# Nanobody mutations against a phosphotyrosine protein phosphatase I domain

The target was a phosphotyrosine protein phosphatase I domain-containing protein from an Acidobacteriota bacterium.

Target sequence: MKEILFLCQHGGAKSVIAASHFNRVAAERGLPFVATAAAAEDPYDTVPAPVADYLHREGTDVRELTPHHVAPEEIETAARIITIGCDLSGAHERWDDVPAASEDLEGSVVAIRRHVERLAEDLDGDR

Starting nanobody, numbered sequentially rather than by an antibody scheme: QVQLQESGGGLVQPGGSLRLSCAASGTEFKDYNPGWYRQAPGKERELVASIVKDGMKEYAESVEGRFTISRDNVKNTLYLQMNSLKPEDTAMYYCRDYKEQSWGQGTQVTVSS

Predicted complex (target, then binder):
């Protein structure tokens, strides 16, 4: 199982939404990848309630998820590193067109889903 | 070599409950993202639930609110608590470890009056 690492500033919203959607798509398509979320900066203590409520309606439970600052070993072992509105040296992709989830949750979700679908297609077609 | 052993299936009436277990050897669930899948006769194998190492849990829409995935990292065991069972939940249930693309042998769940 290869790891996909999604980063956003605080690891509690955009990156969590991306990881949740990617993991569902990967499982449905039988892709040998799993995604995790992390913070590029100071992590939240928990996933914010509006994001957790949205994910719950989608079938994703994040009540036990504790956002964490990205660890060096996560960077070293990830097959792909994607930043969403934040910076990390050595990231493979940058998704800078995703609105802040606190300002436009629906728009954030739509943008993230589009990117995740393209990423999954690329990984499925790779090789 | 990863080995997975499912148990806890059986015959149950609609509205009943079962708890599935998957014991693993040769791998540790805390380091991977294990899941439960099921396959009904004549249908494709589908995801039921999965859990990632950071605590995120994913559920199929058809089982949301009725099934709960959990794991015990000390016992290296994955669980699926199934409540409010329906005839459409009848299937062979499989545990999966994605690293080795390994499947367990499965445990049959039959929901019938």
């Amino acid at each position: 199982m290869k790891e996909i690492l999604f980063l956003c500033q605080h690891g509690g919203a955009k990156s969590v939404i991306a990881a949740s959607h990617f993991n569902r798509v990967a499982a449905e398509r039988g892709l040998p990848f799993v995604a995790t979320a992390a913070a590029a900066e100071d992590p939240y203590d928990t996933v914010p309630a509006p994001v957790a409520d949205y994910l719950h309606r989608e079938g994703t439970d994040v009540r036990e998820l504790t956002p964490h600052h990205v660890a060096p070993e996560e960077i070293e072992t990830a097959a792909r590193i994607i930043t969403i509105g934040c910076d990390l040296s050595g990231a493979h992709e940058r998704w800078d067109d995703v609105p802040a989830a606190s300002e436009d949750l629906e728009g954030s979700v739509v943008a993230i889903r589009r990117h995740v679908e393209r990423l999954a297609e690329d990984l499925d077609g790779d090789r | 070599q990863v080995q997975l052993q499912e148990s806890g299936g059986g015959l149950v009436q609609p509205g009943g409950s079962l708890r599935l277990s998957c014991a693993a050897s040769g791998t540790e669930f805390k380091d991977y993202n294990p899941g439960w899948y099921r396959q009904a006769p004549g249908k494709e194998r589908e995801l039921v639930a999965s859990i990632v190492k950071d605590g995120m849990k994913e559920y199929a829409e058809s089982v949301e609110g009725r099934f709960t995935i959990s794991r015990d990292n000390v016992k290296n065991t994955l669980y699926l608590q199934m409540n409010s069972l329906k005839p459409e939940d009848t299937a062979m249930y499989y545990c999966r470890d994605y690293k080795e693309q390994s499947w367990g042998q499965g445990t049959q769940v039959t929901v019938s009056s």

All structures and outcomes here were computed, and none reflects a measured affinity.

## 1. Lys57Gly

In the starting design, the first reference, binder Lys57 in CDR2 formed a backbone hydrogen bond with target Asp61 and a salt bridge with target Glu64. With glycine, the modelled interface deteriorated, and the candidate had no reliable placement. Glycine removes the charge and loosens the backbone, so both interactions may have suffered.

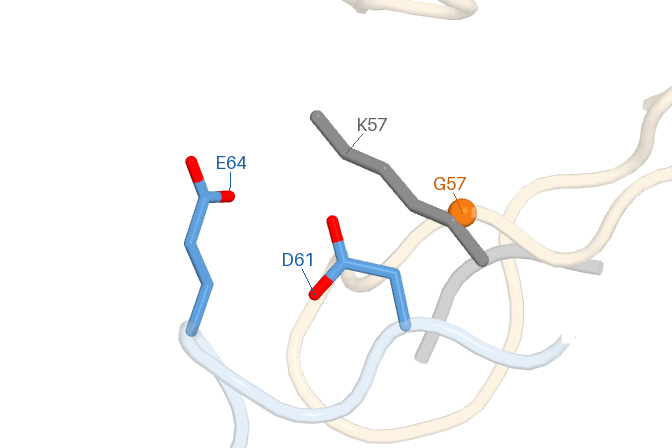
Lys57Gly overlaid on the reference pose near target Asp61 and Glu64, with the old side chain gray, the new residue orange and the target blue. The close-ups each come from a single predicted structure, whose polar contacts are dashed; the text follows the consensus of the predictions, so the two can differ.

## 2. Lys57Arg + Glu58Asp

Next to Lys57, binder Glu58 lay against target Ser20 and Thr60 and hydrogen-bonded to both. The pair of mutations was expected to hurt, and left the binding geometry uncertain. Both preserved charge, which suggested that reach or shape also mattered.

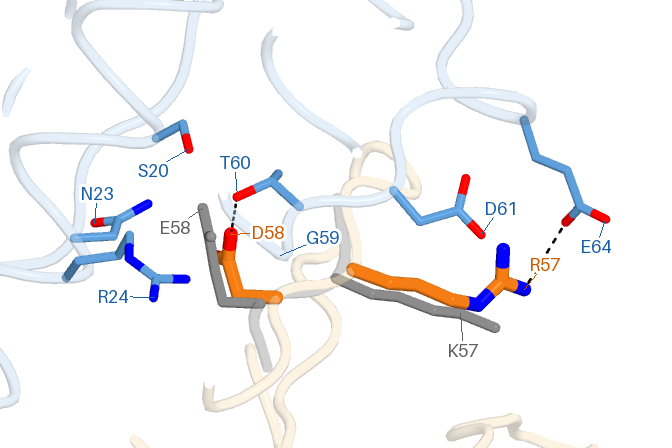
Lys57Arg + Glu58Asp with target Ser20, Thr60, Asp61 and Glu64.

## 3. Asp54Trp

Binder Asp54, in CDR2, only grazed target Ala37 and Glu64 through Thr66. The modelled interface improved greatly, and this candidate became the reference.

Tryptophan rested on target Ala19, Ala35, Thr36, Ala37 and Leu65 and hydrogen-bonded to the Ala35 backbone. Its large ring probably covered a mostly nonpolar patch that aspartate left exposed. Binder framework Glu64 gained a hydrogen bond to target His56, while binder Glu58 lost its bond to target Ser20.

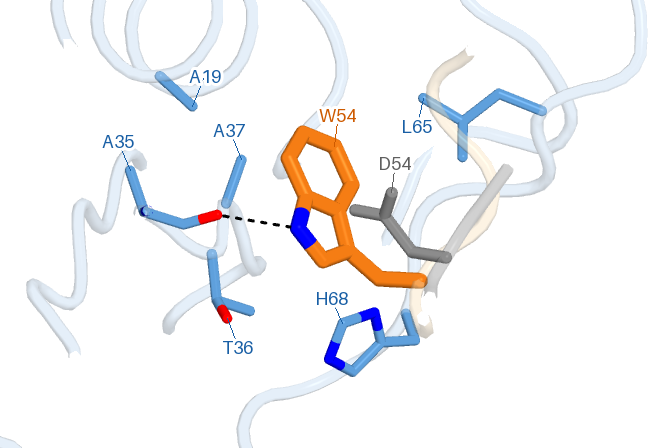
Asp54Trp with target Ala19, Ala35, Thr36, Ala37 and Leu65.

## 4. Glu58Ile

Binder Glu58 now only brushed target Arg24 and Gly59. Isoleucine there was expected to hurt, so the reference stood. It settled against target Asn23 and Arg24, and binder Tyr59 gained a backbone hydrogen bond to Arg24, but binder Glu64 lost its bond to target His56. These mixed changes did not clearly explain the decline.

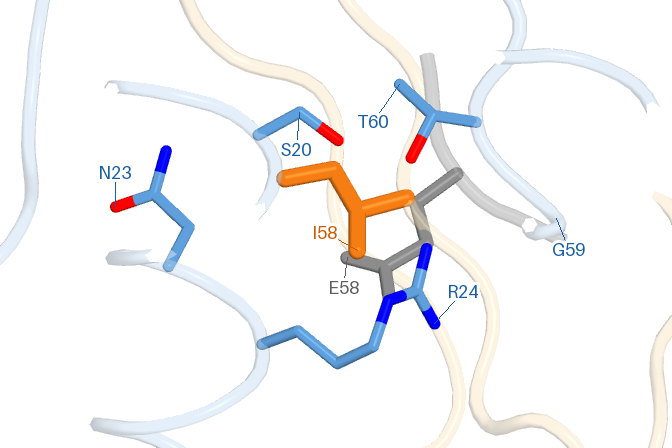
Glu58Ile with target Asn23, Arg24 and Gly59.

## 5. Lys57Asn + Tyr98Gly

Binder Lys57 still held target Asp61 and Glu64, while Tyr98, in CDR3, leaned on target Met1 and Val34. The modelled interface deteriorated sharply, with no dependable pose. Losing either the positive charge or the aromatic ring could have been responsible.

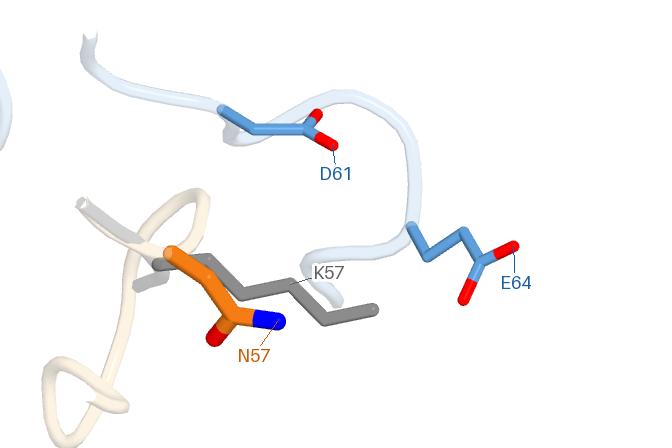
Lys57Asn overlaid on the reference pose beside target Asp61 and Glu64.

## 6. Gly55Arg + Lys57His

Binder Gly55, in CDR2, sat at the fringe of target Asp61 and Leu65, close to the Lys57 salt bridge. This combination was expected to hurt badly, and its placement was unresolved. Arginine may have strained a turn suited to glycine, and the shorter, mostly neutral histidine is a poor substitute for lysine.

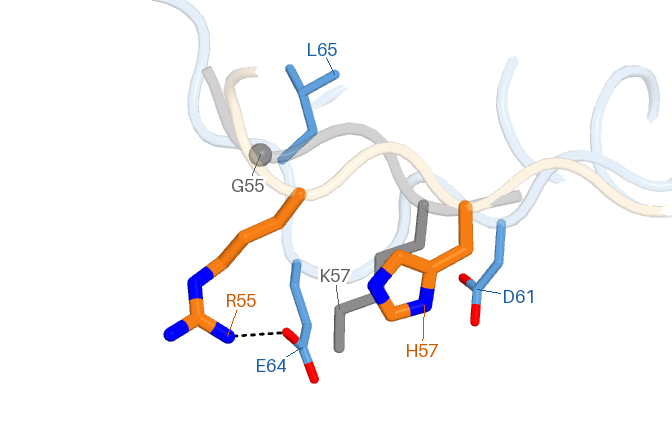
Gly55Arg + Lys57His with target Asp61, Glu64 and Leu65.

## 7. Gly55Asp + Met56Leu

Gly55 made little contact, but its CDR2 neighbor Met56 nestled against target Ser20, Thr60 and Val62. A large deterioration of the modelled interface followed, without a trustworthy pose. Aspartate may have been repelled by target Asp61, or branched leucine may have fitted less well than flexible methionine.

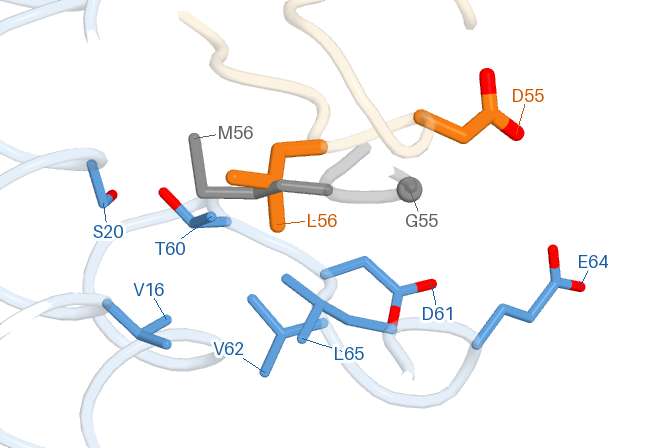
Gly55Asp + Met56Leu with target Ser20, Thr60, Asp61, Val62 and Leu65.

## 8. Lys57Leu + Tyr98Arg

These mutations replaced the binder's salt bridge to target Glu64 and its ring against target Met1 and Val34. They were expected to hurt considerably, and no convincing arrangement emerged. Placing a hydrocarbon beside acids and a charge beside nonpolar residues plausibly mismatched both sites.

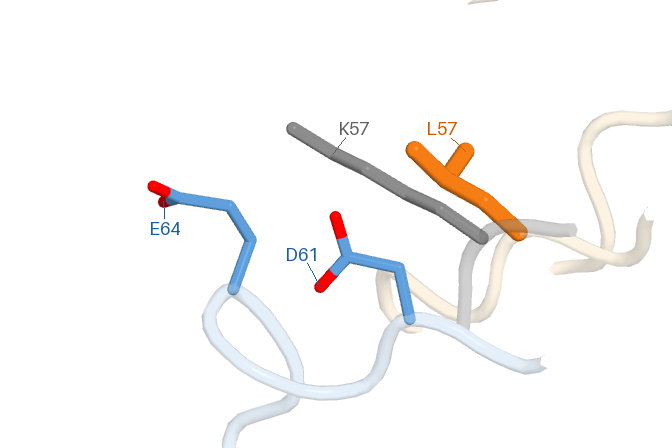
Lys57Leu with target Asp61 and Glu64.

## 9. Val52Tyr + Glu58Ile

In CDR2, Val52 scarcely reached target Asn23 and Val34, and Glu58 remained marginal near target Arg24 and Gly59. The modelled interface improved, and both mutations entered the reference.

Tyr52 lay against target Asn23 and Val34, and Ile58 against target Ser20, Asn23, Arg24 and Thr60. Binder Lys53 lost its salt bridge to target Glu3, and Trp54 shifted toward target His68, giving up its hydrogen bond to Ala35. Since Glu58Ile alone had hurt the same reference, adding tyrosine made the difference, perhaps by filling a gap and seating isoleucine better.

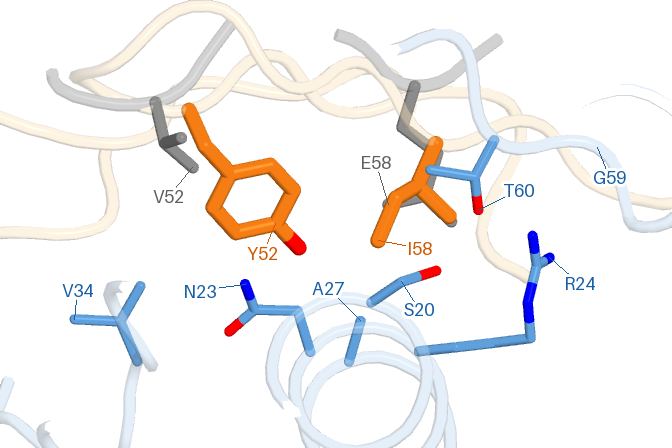
Val52Tyr + Glu58Ile with target Ser20, Asn23, Arg24, Val34 and Thr60.

## 10. Tyr52Val + Lys57Arg

Binder Tyr52 covered target Asn23 and Val34, and Lys57 engaged target Asp61 and Glu64. Changing both made the modelled interface deteriorate markedly. Arginine kept lysine's interactions, whereas valine fell short of its neighbors and binder Ile58 lost target Ser20 and Thr60. That pointed toward the missing ring, although arginine could have contributed.

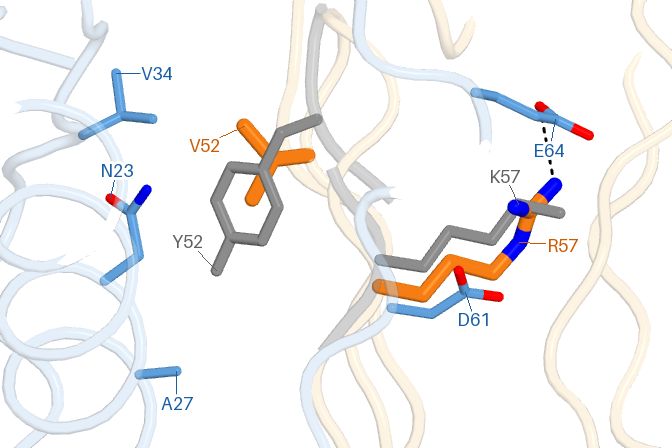
Tyr52Val + Lys57Arg with target Asn23, Val34, Asp61 and Glu64.

## 11. Ile58Val

Binder Ile58 spanned target Ser20, Asn23, Arg24 and Thr60. Trimming it by one carbon was expected to hurt. Valine retained only Arg24, suggesting that a nonpolar side chain here needed isoleucine's reach.

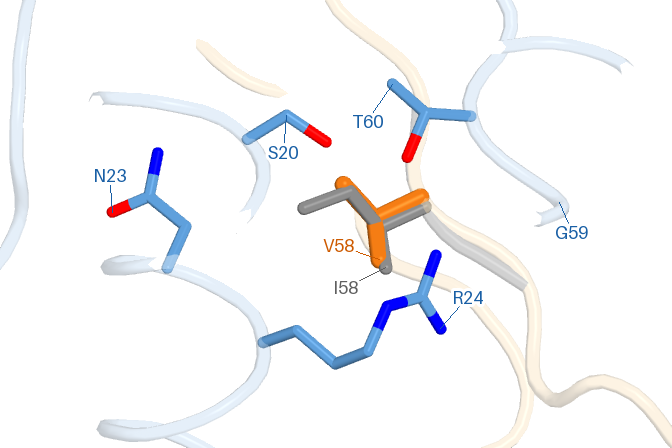
Ile58Val with target Ser20, Asn23, Arg24 and Thr60.

## 12. Tyr52Val + Tyr59Ser

Tyr52 bridged target Asn23 and Val34. Binder Tyr59, also in CDR2, rested on target Gly59 and made backbone hydrogen bonds to it and to target Arg24. Without these rings, the modelled interface deteriorated steeply.

Serine preserved the hydrogen bonds but not the packing, valine made little contact, and binder Glu64 lost target His56. Backbone bonding apparently could not compensate.

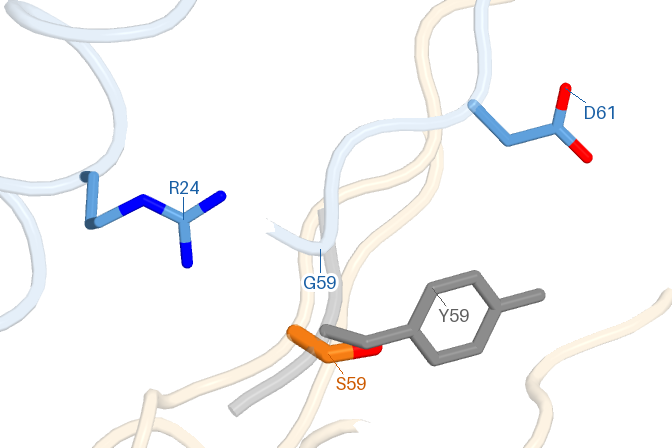
Tyr59Ser with target Arg24, Gly59 and Asp61.

## 13. Lys57Arg + Ile58Phe

Binder Lys57 paired with target Asp61 and Glu64, while Ile58 fitted among target Ser20, Asn23, Arg24 and Thr60. The candidate was expected to hurt the interface severely. Arginine again kept lysine's interactions, but phenylalanine touched only Arg24, and binder Tyr59 lost its bond to that residue. The ring may have been too bulky, though its effect was not isolated.

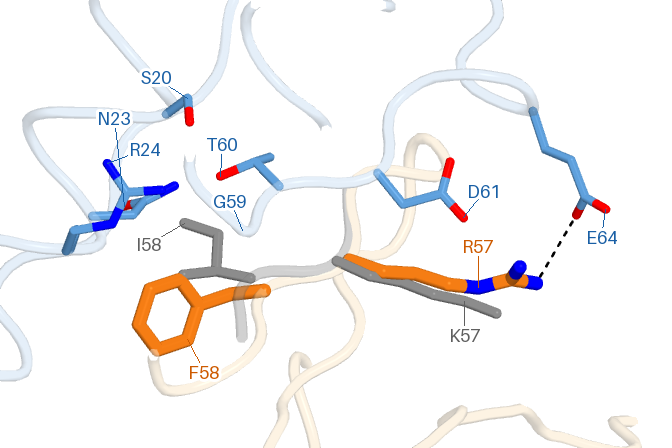
Lys57Arg + Ile58Phe with target Ser20, Asn23, Arg24, Thr60, Asp61 and Glu64.

## 14. Met56Thr + Ile58Phe

Binder Met56 now reached target Ala19, Ser20, Thr60, Val62 and Leu65, sharing Ser20 and Thr60 with Ile58. The modelled interface deteriorated heavily, and no pose was credible. Short, polar threonine probably underfilled the methionine site, while phenylalanine may have crowded the adjacent one.

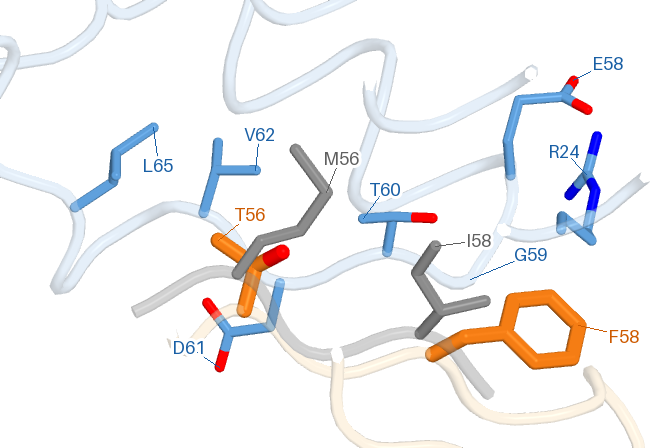
Met56Thr + Ile58Phe with target Arg24, Thr60, Val62 and Leu65.

## 15. Trp54Asp + Lys99Thr

Binder Trp54 lay on target Thr36 and His68, and Lys99, in CDR3, hardly touched target Met1. Together the mutations were expected to help, and both were carried into the reference.

Asp54 contacted target Leu65, and Thr99 met target Met1 and Pro32. Binder Lys53 recovered its salt bridge to target Glu3 and Tyr98 reached target Gly30, though binder Glu64 lost target His56. Tryptophan may have become dispensable once it shifted, and compact threonine may have suited the nonpolar patch. Neither mutation could be credited alone.

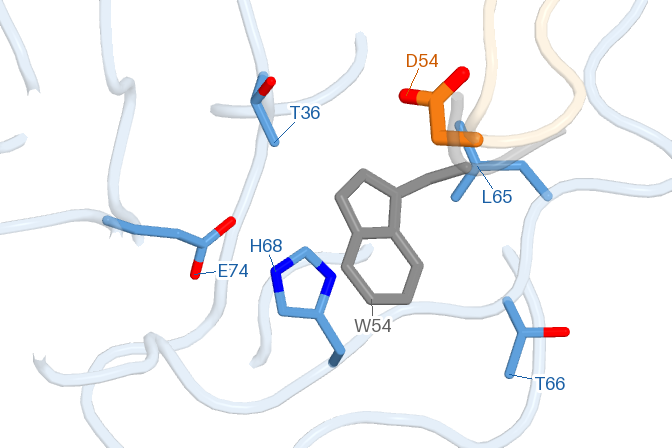
Trp54Asp with target Thr36, Leu65 and His68.

## 16. Tyr52Arg + Ile58Ala

Besides covering target Asn23 and Val34, binder Tyr52 now hydrogen-bonded to the Asn23 backbone. Ile58 touched target Asn23, Arg24 and Thr60. Replacing both was expected to hurt greatly, and the nanobody could not be placed reliably. A flexible, charged chain and a lone methyl group probably could not reproduce the packing around Asn23.

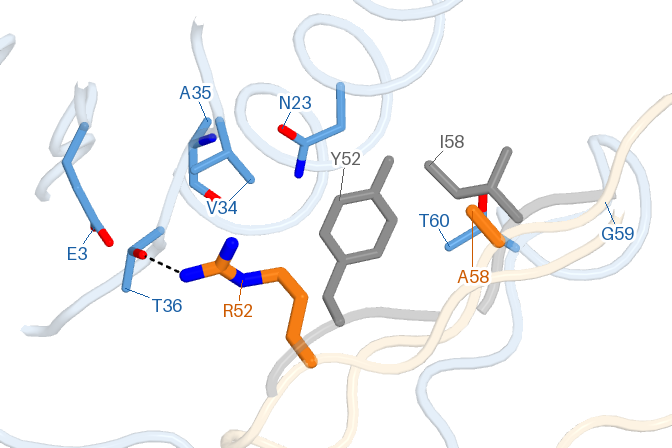
Tyr52Arg + Ile58Ala with target Asn23, Val34 and Thr60.

## 17. Tyr52Ala + Lys53Arg

Next to Tyr52 and its contacts with target Asn23 and Val34, binder Lys53 in CDR2 formed a salt bridge with target Glu3. The modelled interface deteriorated. Arginine maintained the bridge, but alanine made no lasting contact, and binder Tyr98 lost target Gly30. Removal of the ring was the likelier cause.

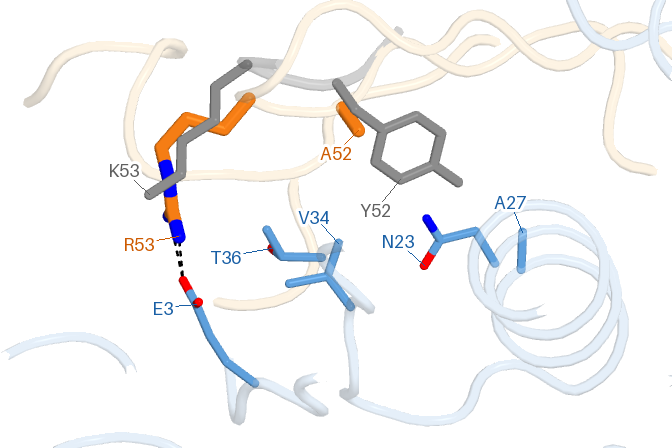
Tyr52Ala + Lys53Arg with target Glu3, Asn23 and Val34.

## 18. Met56Ile + Ile58Glu

Binder Met56 occupied the site around target Ala19, Val62 and Leu65, with Ile58 alongside on target Asn23, Arg24 and Thr60. The modelled interface deteriorated substantially, leaving the pose in doubt. Branched isoleucine may have lacked methionine's reach. Glutamate had been tolerated at 58 earlier, but restoring it here may have sacrificed useful packing.

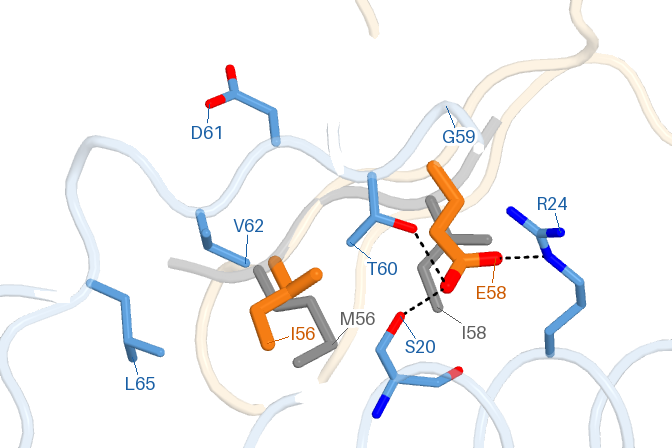
Met56Ile + Ile58Glu with target Ser20, Arg24, Thr60, Val62 and Leu65.

## The best design and what the predictions favored

Candidate 15 was the best overall, with a confidently modelled interface much improved over the start. Its net mutations were Val52Tyr + Glu58Ile + Lys99Thr.

Final sequence: QVQLQESGGGLVQPGGSLRLSCAASGTEFKDYNPGWYRQAPGKERELVASIYKDGMKIYAESVEGRFTISRDNVKNTLYLQMNSLKPEDTAMYYCRDYTEQSWGQGTQVTVSS

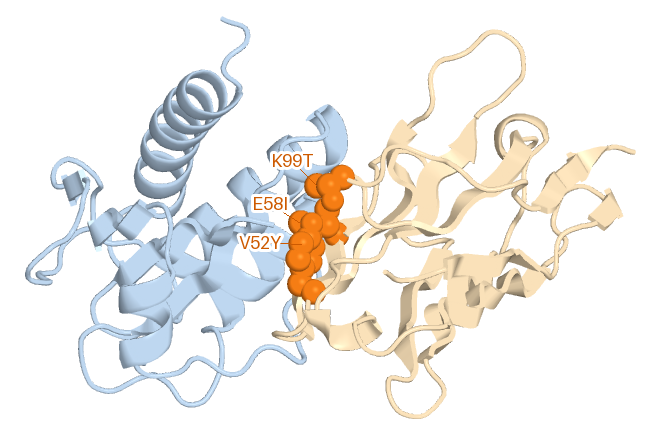
The final complex, with the target pale blue, the binder pale orange and side chains that differ from the start as orange spheres.

The predictions favored an interface centered on CDR2: tyrosine at binder position 52 against target Asn23 and Val34, flexible methionine at 56 among target Ala19, Ser20, Thr60, Val62 and Leu65, and isoleucine at 58 against target Asn23, Arg24 and Thr60. Isoleucine helped only alongside Tyr52. Binder Lys57 and Tyr59 supplied backbone hydrogen bonds to target Asp61 and Gly59, respectively, and Lys53 offered a positive charge to target Glu3. Every candidate replacing Lys57 fared worse, although its salt bridge was absent from the final model.

In CDR3, the favored design kept Tyr98 against target Met1, Ala26, Ala27, Gly30 and Leu31, hydrogen-bonded to the Leu31 and Phe33 backbones, with small Thr99 beside target Met1 and Pro32. Position 54 depended on context: tryptophan helped greatly at first, yet the best design had aspartate.

The predictions argued against glycine at 57 and valine at 58. Less directly, because the evidence came from paired mutations, they disfavored removing the rings at 52, 59 or 98, putting charge at Gly55, branching at 56, and phenylalanine at 58.